Editing a nanobody against a Nitzschia inconspicua A/B barrel protein

A helical lysine, sitting between leucines, was the most distinctive residue of this site on the stress responsive A/B barrel domain containing protein of Nitzschia inconspicua. The site took in two helical stretches and a neighbouring strand, and the binder was a 121-residue nanobody. All structures and binding outcomes here were computed predictions, not measurements.

Target sequence: MHVKHIVMFTIQDDAPEEKVEAMKQGLLSLPKLVDGFIGFELGVDLKLAAGQDHPAGKNRSIVWTAWFASVPDYERYNESKEHIALVNDLIKPIIVPGSRAAIQYECH

Starting nanobody: QVQLVESGGGSVQAGGSLRLSCAASGVISGVAFMGWFRQAPGKQREFVAAILLLTGLIYYADSVKGRFTITRDNAKNTMYLQMDSLKPEDTAVYYCNALKQRGLSSVDDYWGQGTQVTVSS

This is the structural model for those sequences.
């Protein structure tokens, strides 16, 4: 049994490309900085014409997926200083406020 | 496609200093992370220090913070680890590590061969 964490957010239209790339590279480096990752995936929205709009909201720009062996392993990741610093320094400055959507669920 | 060569290991007395080097070569465009890990006999490999290359953000393991300093010379594609106030518990094989971005959303992991650091009391 694993715990999967999925988070999506929208990158601001005027975000500098360099800062967007720094944020992506920061996310991809987290498994080196924080113990307990079983796997991870970073995804970028394809911006397909179909499926971009929905009455409840539009697609997000980017998805970060990470999975762990247990809830405590996820919680250690979530509370780690390395993750918190990445969120504050690399993510929050370039995302649309309020665009974060996240779920954690049990998987096999 | 990325080669990492460590140097600077050796034996020192407790309280002494060493400076490790890691020279990166090959196709280094897209390297996002460079760091140091160490492995003592009978223990798992553990994180020591790292630099995120686009931002210059630096991370240290709590056990070395204040004693070790990581730096990088971009012109030489070389990373350094200055190790001061060395303790016997710092004895380990030290490995250079690099993560290179592959495509849009994944990384390739590269390791050096390691360099021995021995700190005697």

That lysine was target K32. In the starting model, binder D109 formed a salt bridge with it, N97 hydrogen bonded to it, and F33, F37 and L99 packed against it. Each step edited the best design so far, called the template, and was compared with it. Edits always refer to binder residues.

Step 1. The L57N/D109E variant was predicted to keep about the template's binding strength. In CDR2, L57 had rested on target L90, whereas asparagine only grazed target D89. In CDR3, the longer glutamate preserved the salt bridge to target K32, although binder N97 lost its hydrogen bond to that lysine. Either acid appeared able to pair with it, and the template stayed unchanged.

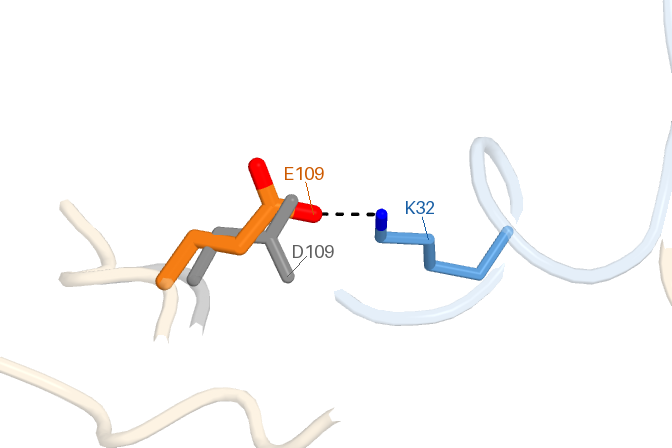
D109E beside target K32, with the old side chain in gray, the new one in orange and the target in blue. The close-ups each come from a single predicted structure, whose polar contacts are dashed; the discussion ignores those that don't recur across predictions.

Step 2. With F33Q/S106V, predicted binding suffered badly. F33 in CDR1 had covered target S29, K32 and L33, while S106 in CDR3 had no stable contact. The variant could not be placed reliably and was dropped. Replacing a central hydrophobic ring with a polar amide was the likelier cause, though the pair did not isolate it.

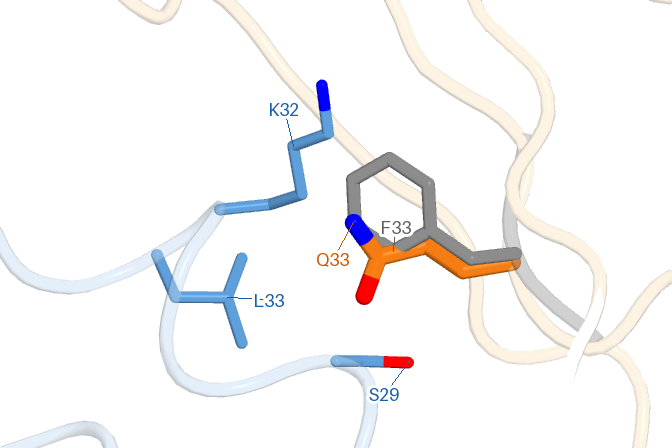
F33Q laid onto the earlier design's pose, with target S29, K32 and L33.

Step 3. L57V/D109P: modelled binding deteriorated sharply versus the template, leaving no trustworthy pose. Valine shortened the side chain that had reached target L90. Proline removed the charge that had paired with target K32 and also restricts the backbone, so it may have disturbed CDR3 in two ways. Neither edit was kept.

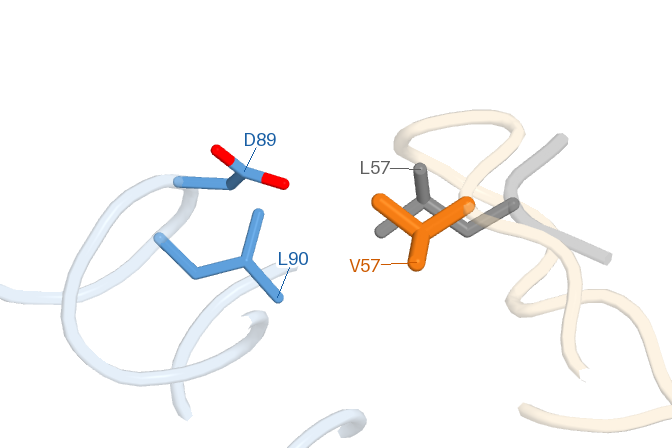
L57V with target D89 and L90.

Step 4. F33L/L57M was likely an improvement in predicted binding, and became the template. Leucine held on to target S29 and L33 but gave up K32, while binder L99 picked up target S29. The long, flexible methionine spread across target A85, D89 and L90, where leucine had reached only L90. That broader coverage, with position 33 still hydrophobic, plausibly explained the gain.

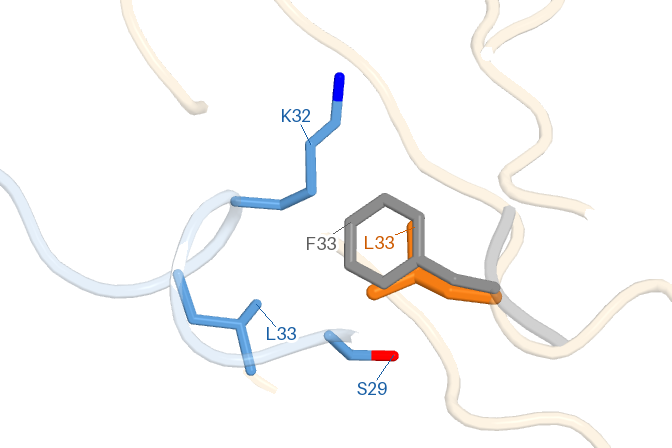
F33L with target S29, K32 and L33.

Step 5. For Y59K/S106V, computed binding came out about level with the template. Y59 in CDR2 had leaned on target L33 and E82. Lysine kept both contacts, adding a hydrogen bond to the backbone of the first and a salt bridge to the second. Losses elsewhere may have cancelled this: binder M57 left target A85 and L90, and binder Q101 lost its hydrogen bond to target Q25. Position 106 still made no lasting contact, and the template stood.

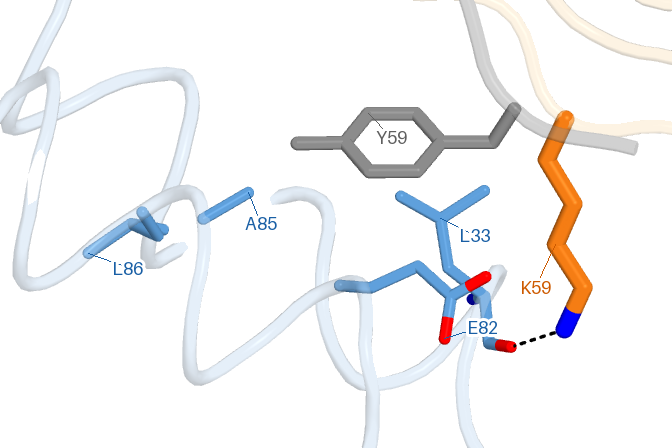
Y59K with target L33, E82, A85 and L86.

Step 6. Q101K/D109S against the template gave a large predicted advantage to the template. Binder Q101 had hydrogen bonded to target Q25 and touched L28, and binder D109 had paired with target K32. No dependable pose emerged for the variant. Removing an acid and adding a base made CDR3 more positive, probably a poor match for a site built around a lysine.

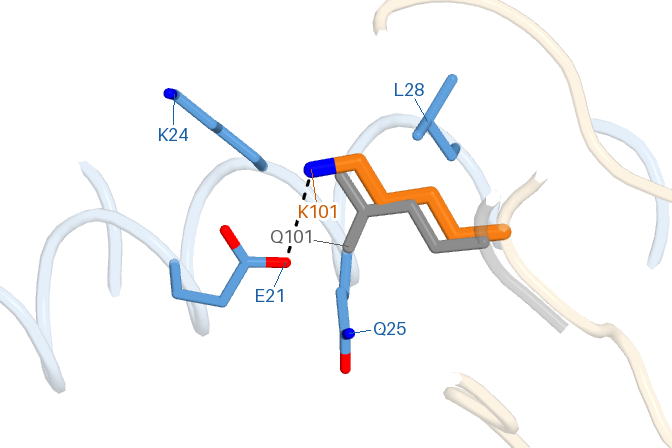
Q101K with target E21, K24, Q25 and L28.

Step 7. The G30A/L99Y interaction was predicted to lose a great deal of strength, so the template stayed. G30 in CDR1 had brushed target Q25, and alanine made no steady contact. Tyrosine in CDR3 retained target S29 and K32, and added packing and a backbone hydrogen bond with target L28. These contacts did not explain so large a loss; crowding by the ring or losing glycine's flexibility were possibilities.

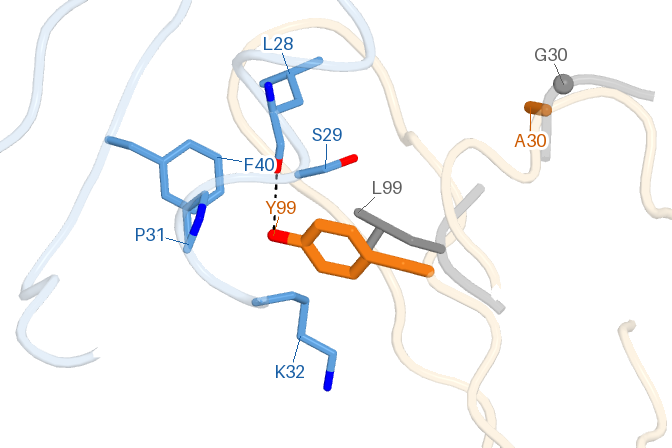
L99Y and G30A with target L28, S29, P31, K32 and F40.

Step 8. On L52E/Y59I, expected binding suffered heavily, and the pair was discarded. In CDR2, L52 had lightly touched target G26, S29 and L90, and Y59 had lain against target L33 and E82. The variant had no reliable pose to inspect. Burying a charge without a partner could have been costly, as could exchanging a broad ring for a shorter, branched side chain.

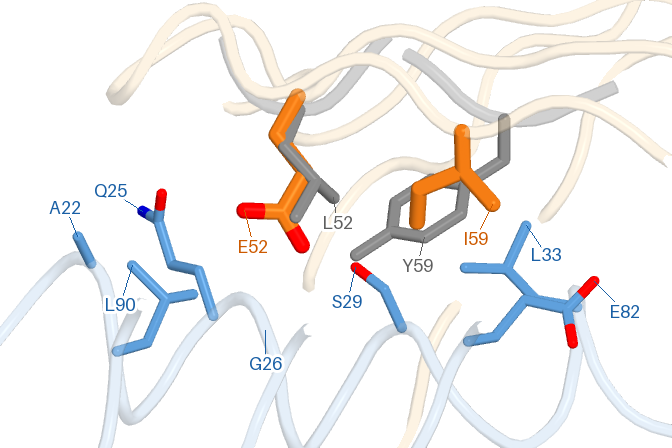
L52E and Y59I with target A22, Q25, G26, S29, L33, E82 and L90.

Step 9. A32I/G56D: predicted binding improved, and both edits entered the template. Isoleucine in CDR1 met target Q25 as alanine had, and position 56 in CDR2 had no steady contact before or after. Nearby, binder L52 settled onto target Q25 and G26, and binder L33 traded target L33 for K32. Binder Q101 lost its hydrogen bond to target Q25, and binder S105 its packing on target L42. A larger hydrophobe at 32 may have seated the loops better on the helix, though the aspartate could have contributed.

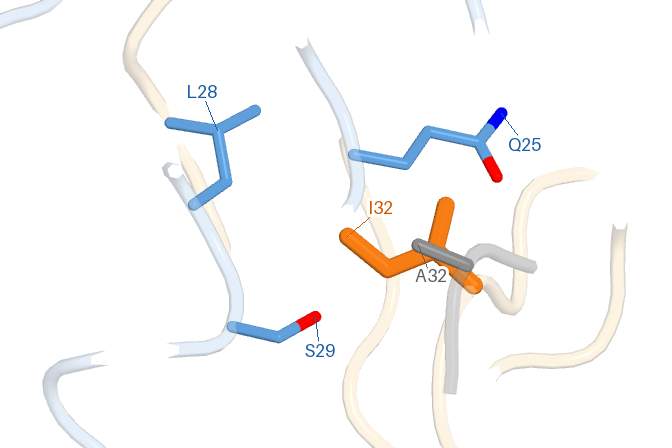
A32I with target Q25, L28 and S29.

Step 10. L99F/Q101R was likely a setback for modelled binding and was not kept. Phenylalanine touched target S29 and K32 just as leucine had, and arginine kept target L28 while adding a salt bridge to E21. However, binder L54 lost target E18, binder M57 lost target D89, and binder V107 moved from target L28 to F40. Two bulkier CDR3 residues may have shifted the nanobody enough to outweigh the new charge pair.

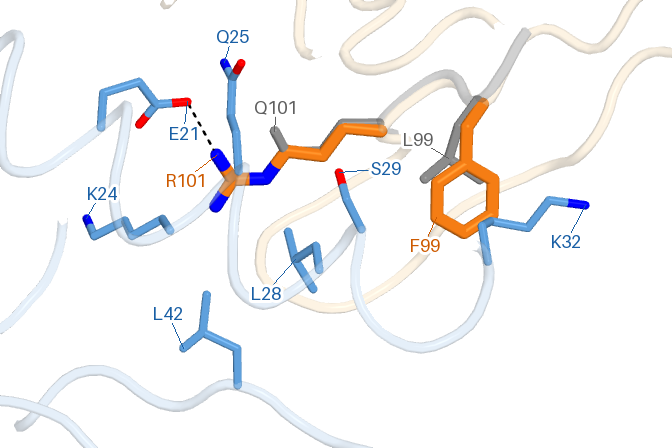
Q101R and L99F with target E21, K24, Q25, L28, S29, K32 and L42.

Step 11. For I32H/D109E, the computed result was a large loss of binding relative to the template, which stayed. Histidine kept target Q25 and hydrogen bonded to S29. Glutamate kept the salt bridge to target K32 but not aspartate's packing there. Binder L52, L54 and S105 lost contacts with target Q25, E18 and the L42 backbone, respectively. Since D109E had been tolerated in step 1, suspicion fell more on the polar ring at 32, although the background differed.

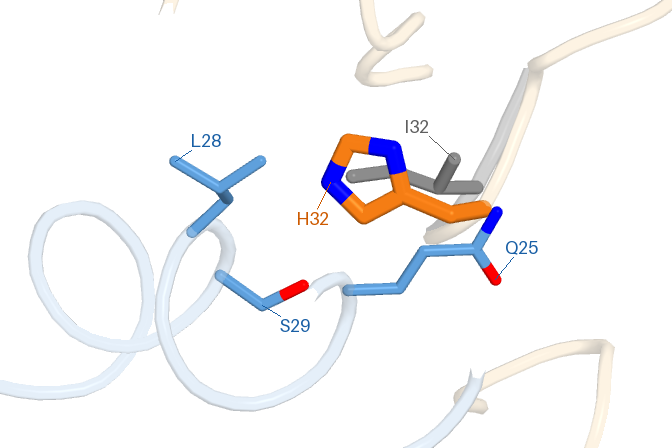
I32H with target Q25, L28 and S29.

Step 12. Between M57Q/L99I and the template, the predicted advantage went to the template. Glutamine replaced methionine's packing across target A85, D89 and L90 with a hydrogen bond to D89. Isoleucine kept target S29 and K32, but binder L104 came away from target L42 and G43, and binder L54 from target E18. A hydrogen bond competing with water may not have repaid the lost packing, and branching at 99 may have nudged CDR3.

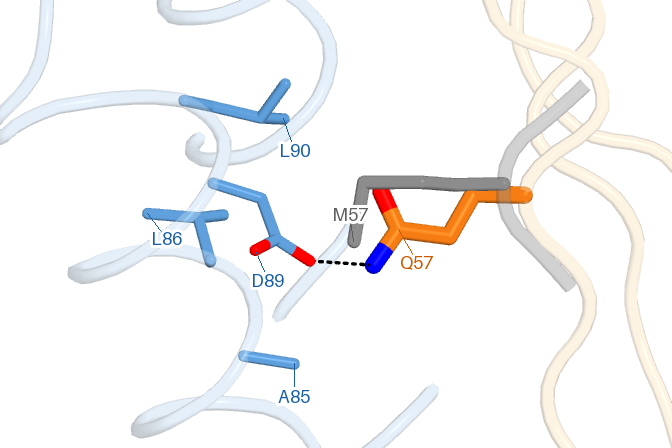
M57Q with target A85, L86, D89 and L90.

Step 13. The L54V/L99E variant lost predicted binding strength and was set aside. L54 in CDR2 had stretched along target E18, E21, A22 and Q25, but valine reached only the last two. Glutamate at 99 lost target S29 and touched K32 without forming a salt bridge. Binder L104 and S105 also lost contacts with the target strand, though S105 gained packing on L42. Both leucines seemed to offer a fit that their replacements lacked.

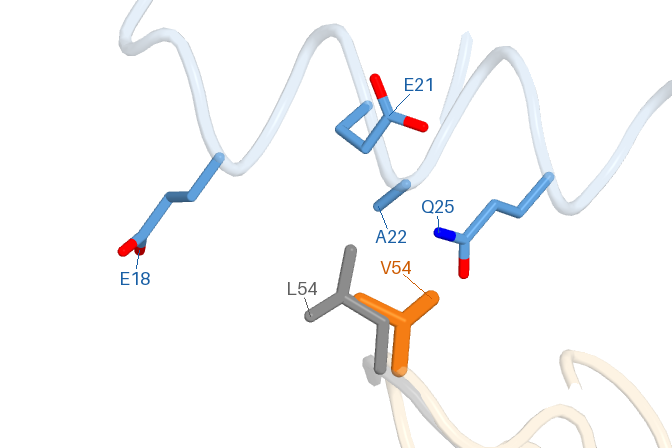
L54V with target E18, E21, A22 and Q25.

Step 14. With I32A/L99F, computed binding suffered greatly, and the template remained. Alanine still touched target Q25, and phenylalanine added target L28 to S29 and K32. Yet binder L33 lost target S29 and K32, and binder L52 lost target Q25. The drop exceeded that of step 10, which also carried L99F, suggesting that bulk at 32 helped its neighbours stay against the helix.

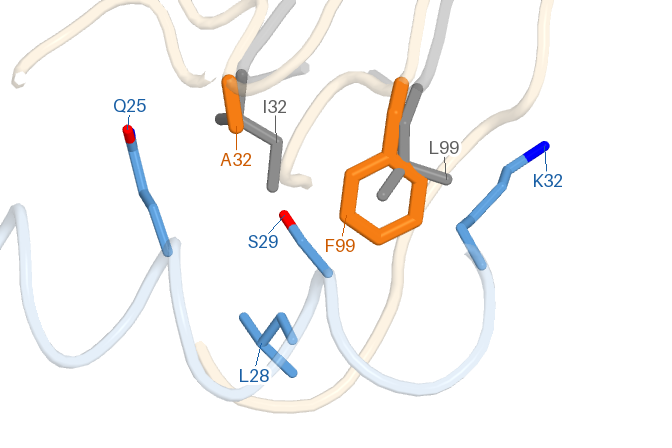
L99F and I32A with target Q25, L28, S29 and K32.

Step 15. I32F/T55V: modelled binding improved over the template, and both edits were carried forward. Where isoleucine had met only target Q25, phenylalanine lay across Q25, L28 and S29. In CDR2, valine turned threonine's glancing touch on target A22 into real packing. Binder L54 gave up target Q25, and binder D109 stopped packing on target K32 but kept its salt bridge. Both edits put more nonpolar surface on the helix, and either could have driven the gain.

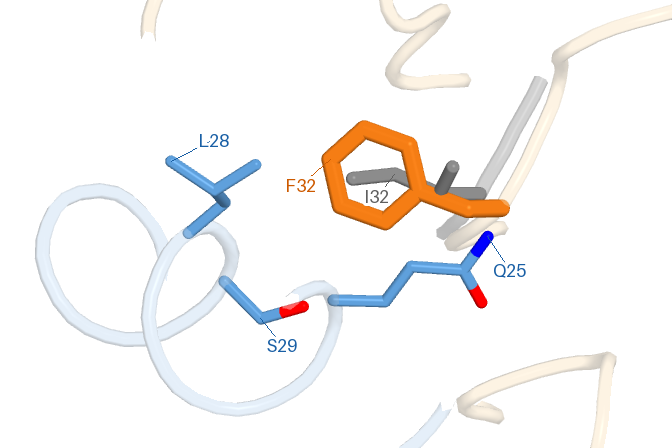
I32F with target Q25, L28 and S29.

Step 16. L99Y/Q101E was predicted to be a setback and was not adopted. Tyrosine touched only target K32, as leucine did in this template. Glutamate left target L28 and hydrogen bonded to Q25, but sat close to the like charge of target E21. Binder F32 lost target S29, and binder L104 lost target L42 and G43. Charge repulsion and an oversized residue at 99 were both plausible causes.

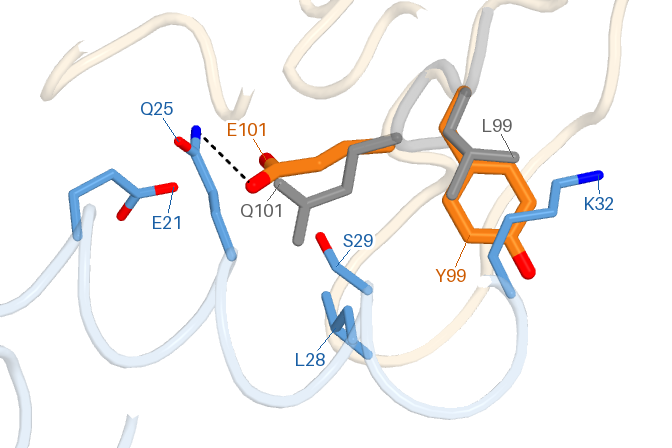
L99Y and Q101E with target E21, Q25, L28, S29 and K32.

Step 17. For L54N/L104S, predicted binding showed a loss relative to the template, which was retained. L54 had covered target E18, E21 and A22, and L104 in CDR3 had covered target L42, G43 and V44. Their replacements hydrogen bonded to target Q25 and K24, respectively. Binder V55, M57 and Y60 lost contacts too. The new polar bonds apparently could not make up for hydrophobic cover at these edges of the site.

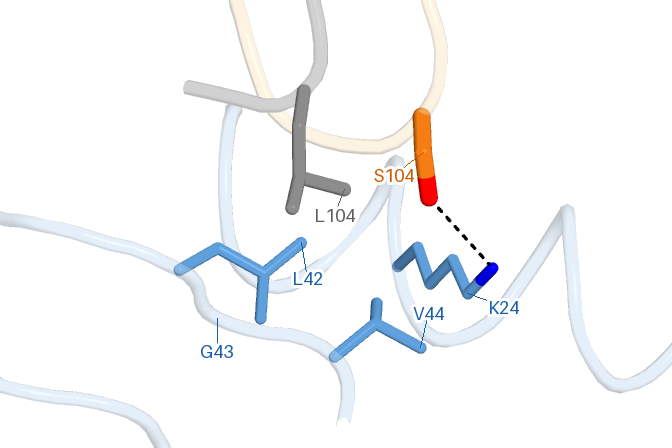
L104S with target K24, L42, G43 and V44.

Step 18. M57Y/L99T versus the template ended with the template ahead in predicted binding. Tyrosine packed against and hydrogen bonded to target D89, but lost methionine's contact with L90. Threonine scarcely reached target K32, and binder V107 lost target L28. Thinner cover over the target's leucines and the lysine's hydrocarbon stem was a reasonable explanation.

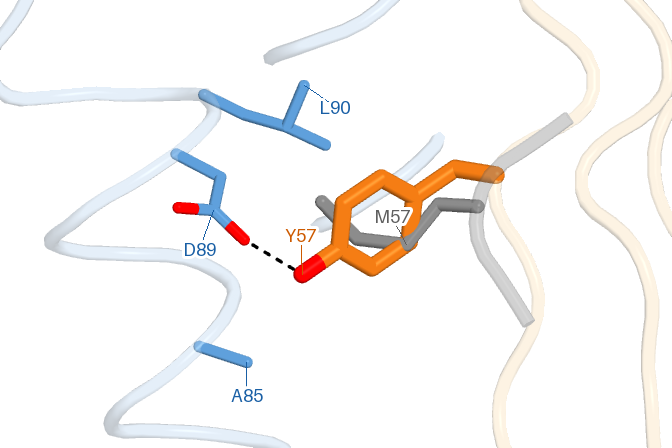
M57Y with target A85, D89 and L90.

The best design overall was the template from step 15, carrying A32F/F33L/T55V/G56D/L57M relative to the start. It was predicted to bind far better than the starting nanobody, with a confidently modelled interface.

Final nanobody: QVQLVESGGGSVQAGGSLRLSCAASGVISGVFLMGWFRQAPGKQREFVAAILLLVDMIYYADSVKGRFTITRDNAKNTMYLQMDSLKPEDTAVYYCNALKQRGLSSVDDYWGQGTQVTVSS

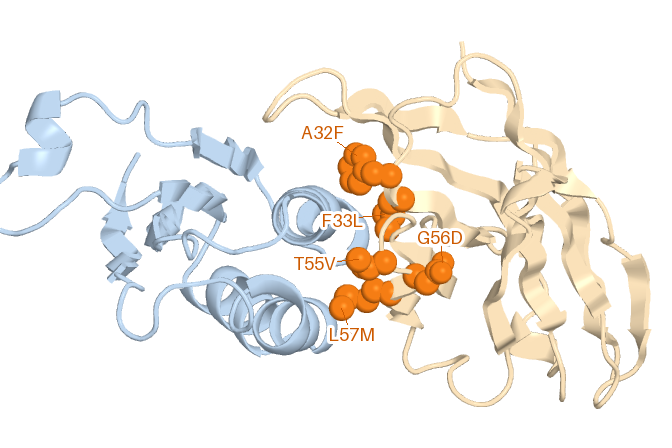
The whole final complex, with the target in pale blue, the binder in pale orange and the side chains that differ from the start as orange spheres.

What the predictions favored was a nonpolar cradle around target K32 with an acid to meet its charge. Binder L33, F37, L99 and W111 made the cradle, and D109 supplied the acid. Position 33 worked with leucine or phenylalanine. Every variant replacing L99 fared worse, whether aromatic, branched, polar or acidic, although each carried a second edit.

Along the target helix from E18 to S29, the predictions favored a large hydrophobe at binder position 32 and aliphatic residues at 52, 54 and 55. Flexible binder M57 suited target D89 and L90, and binder L104 suited the target strand from L42 to V44. Binder F47 and Y59 covered target L33, while binder D62 paired with target K81.

The things to avoid, as far as paired edits could show, were removing the acid at binder 109, putting polar residues at 32, 33 or 52, shrinking 54 or 104, and placing a charge at 101. Added hydrogen bonds and salt bridges repeatedly failed to improve predicted binding, while the gains came with broader nonpolar packing.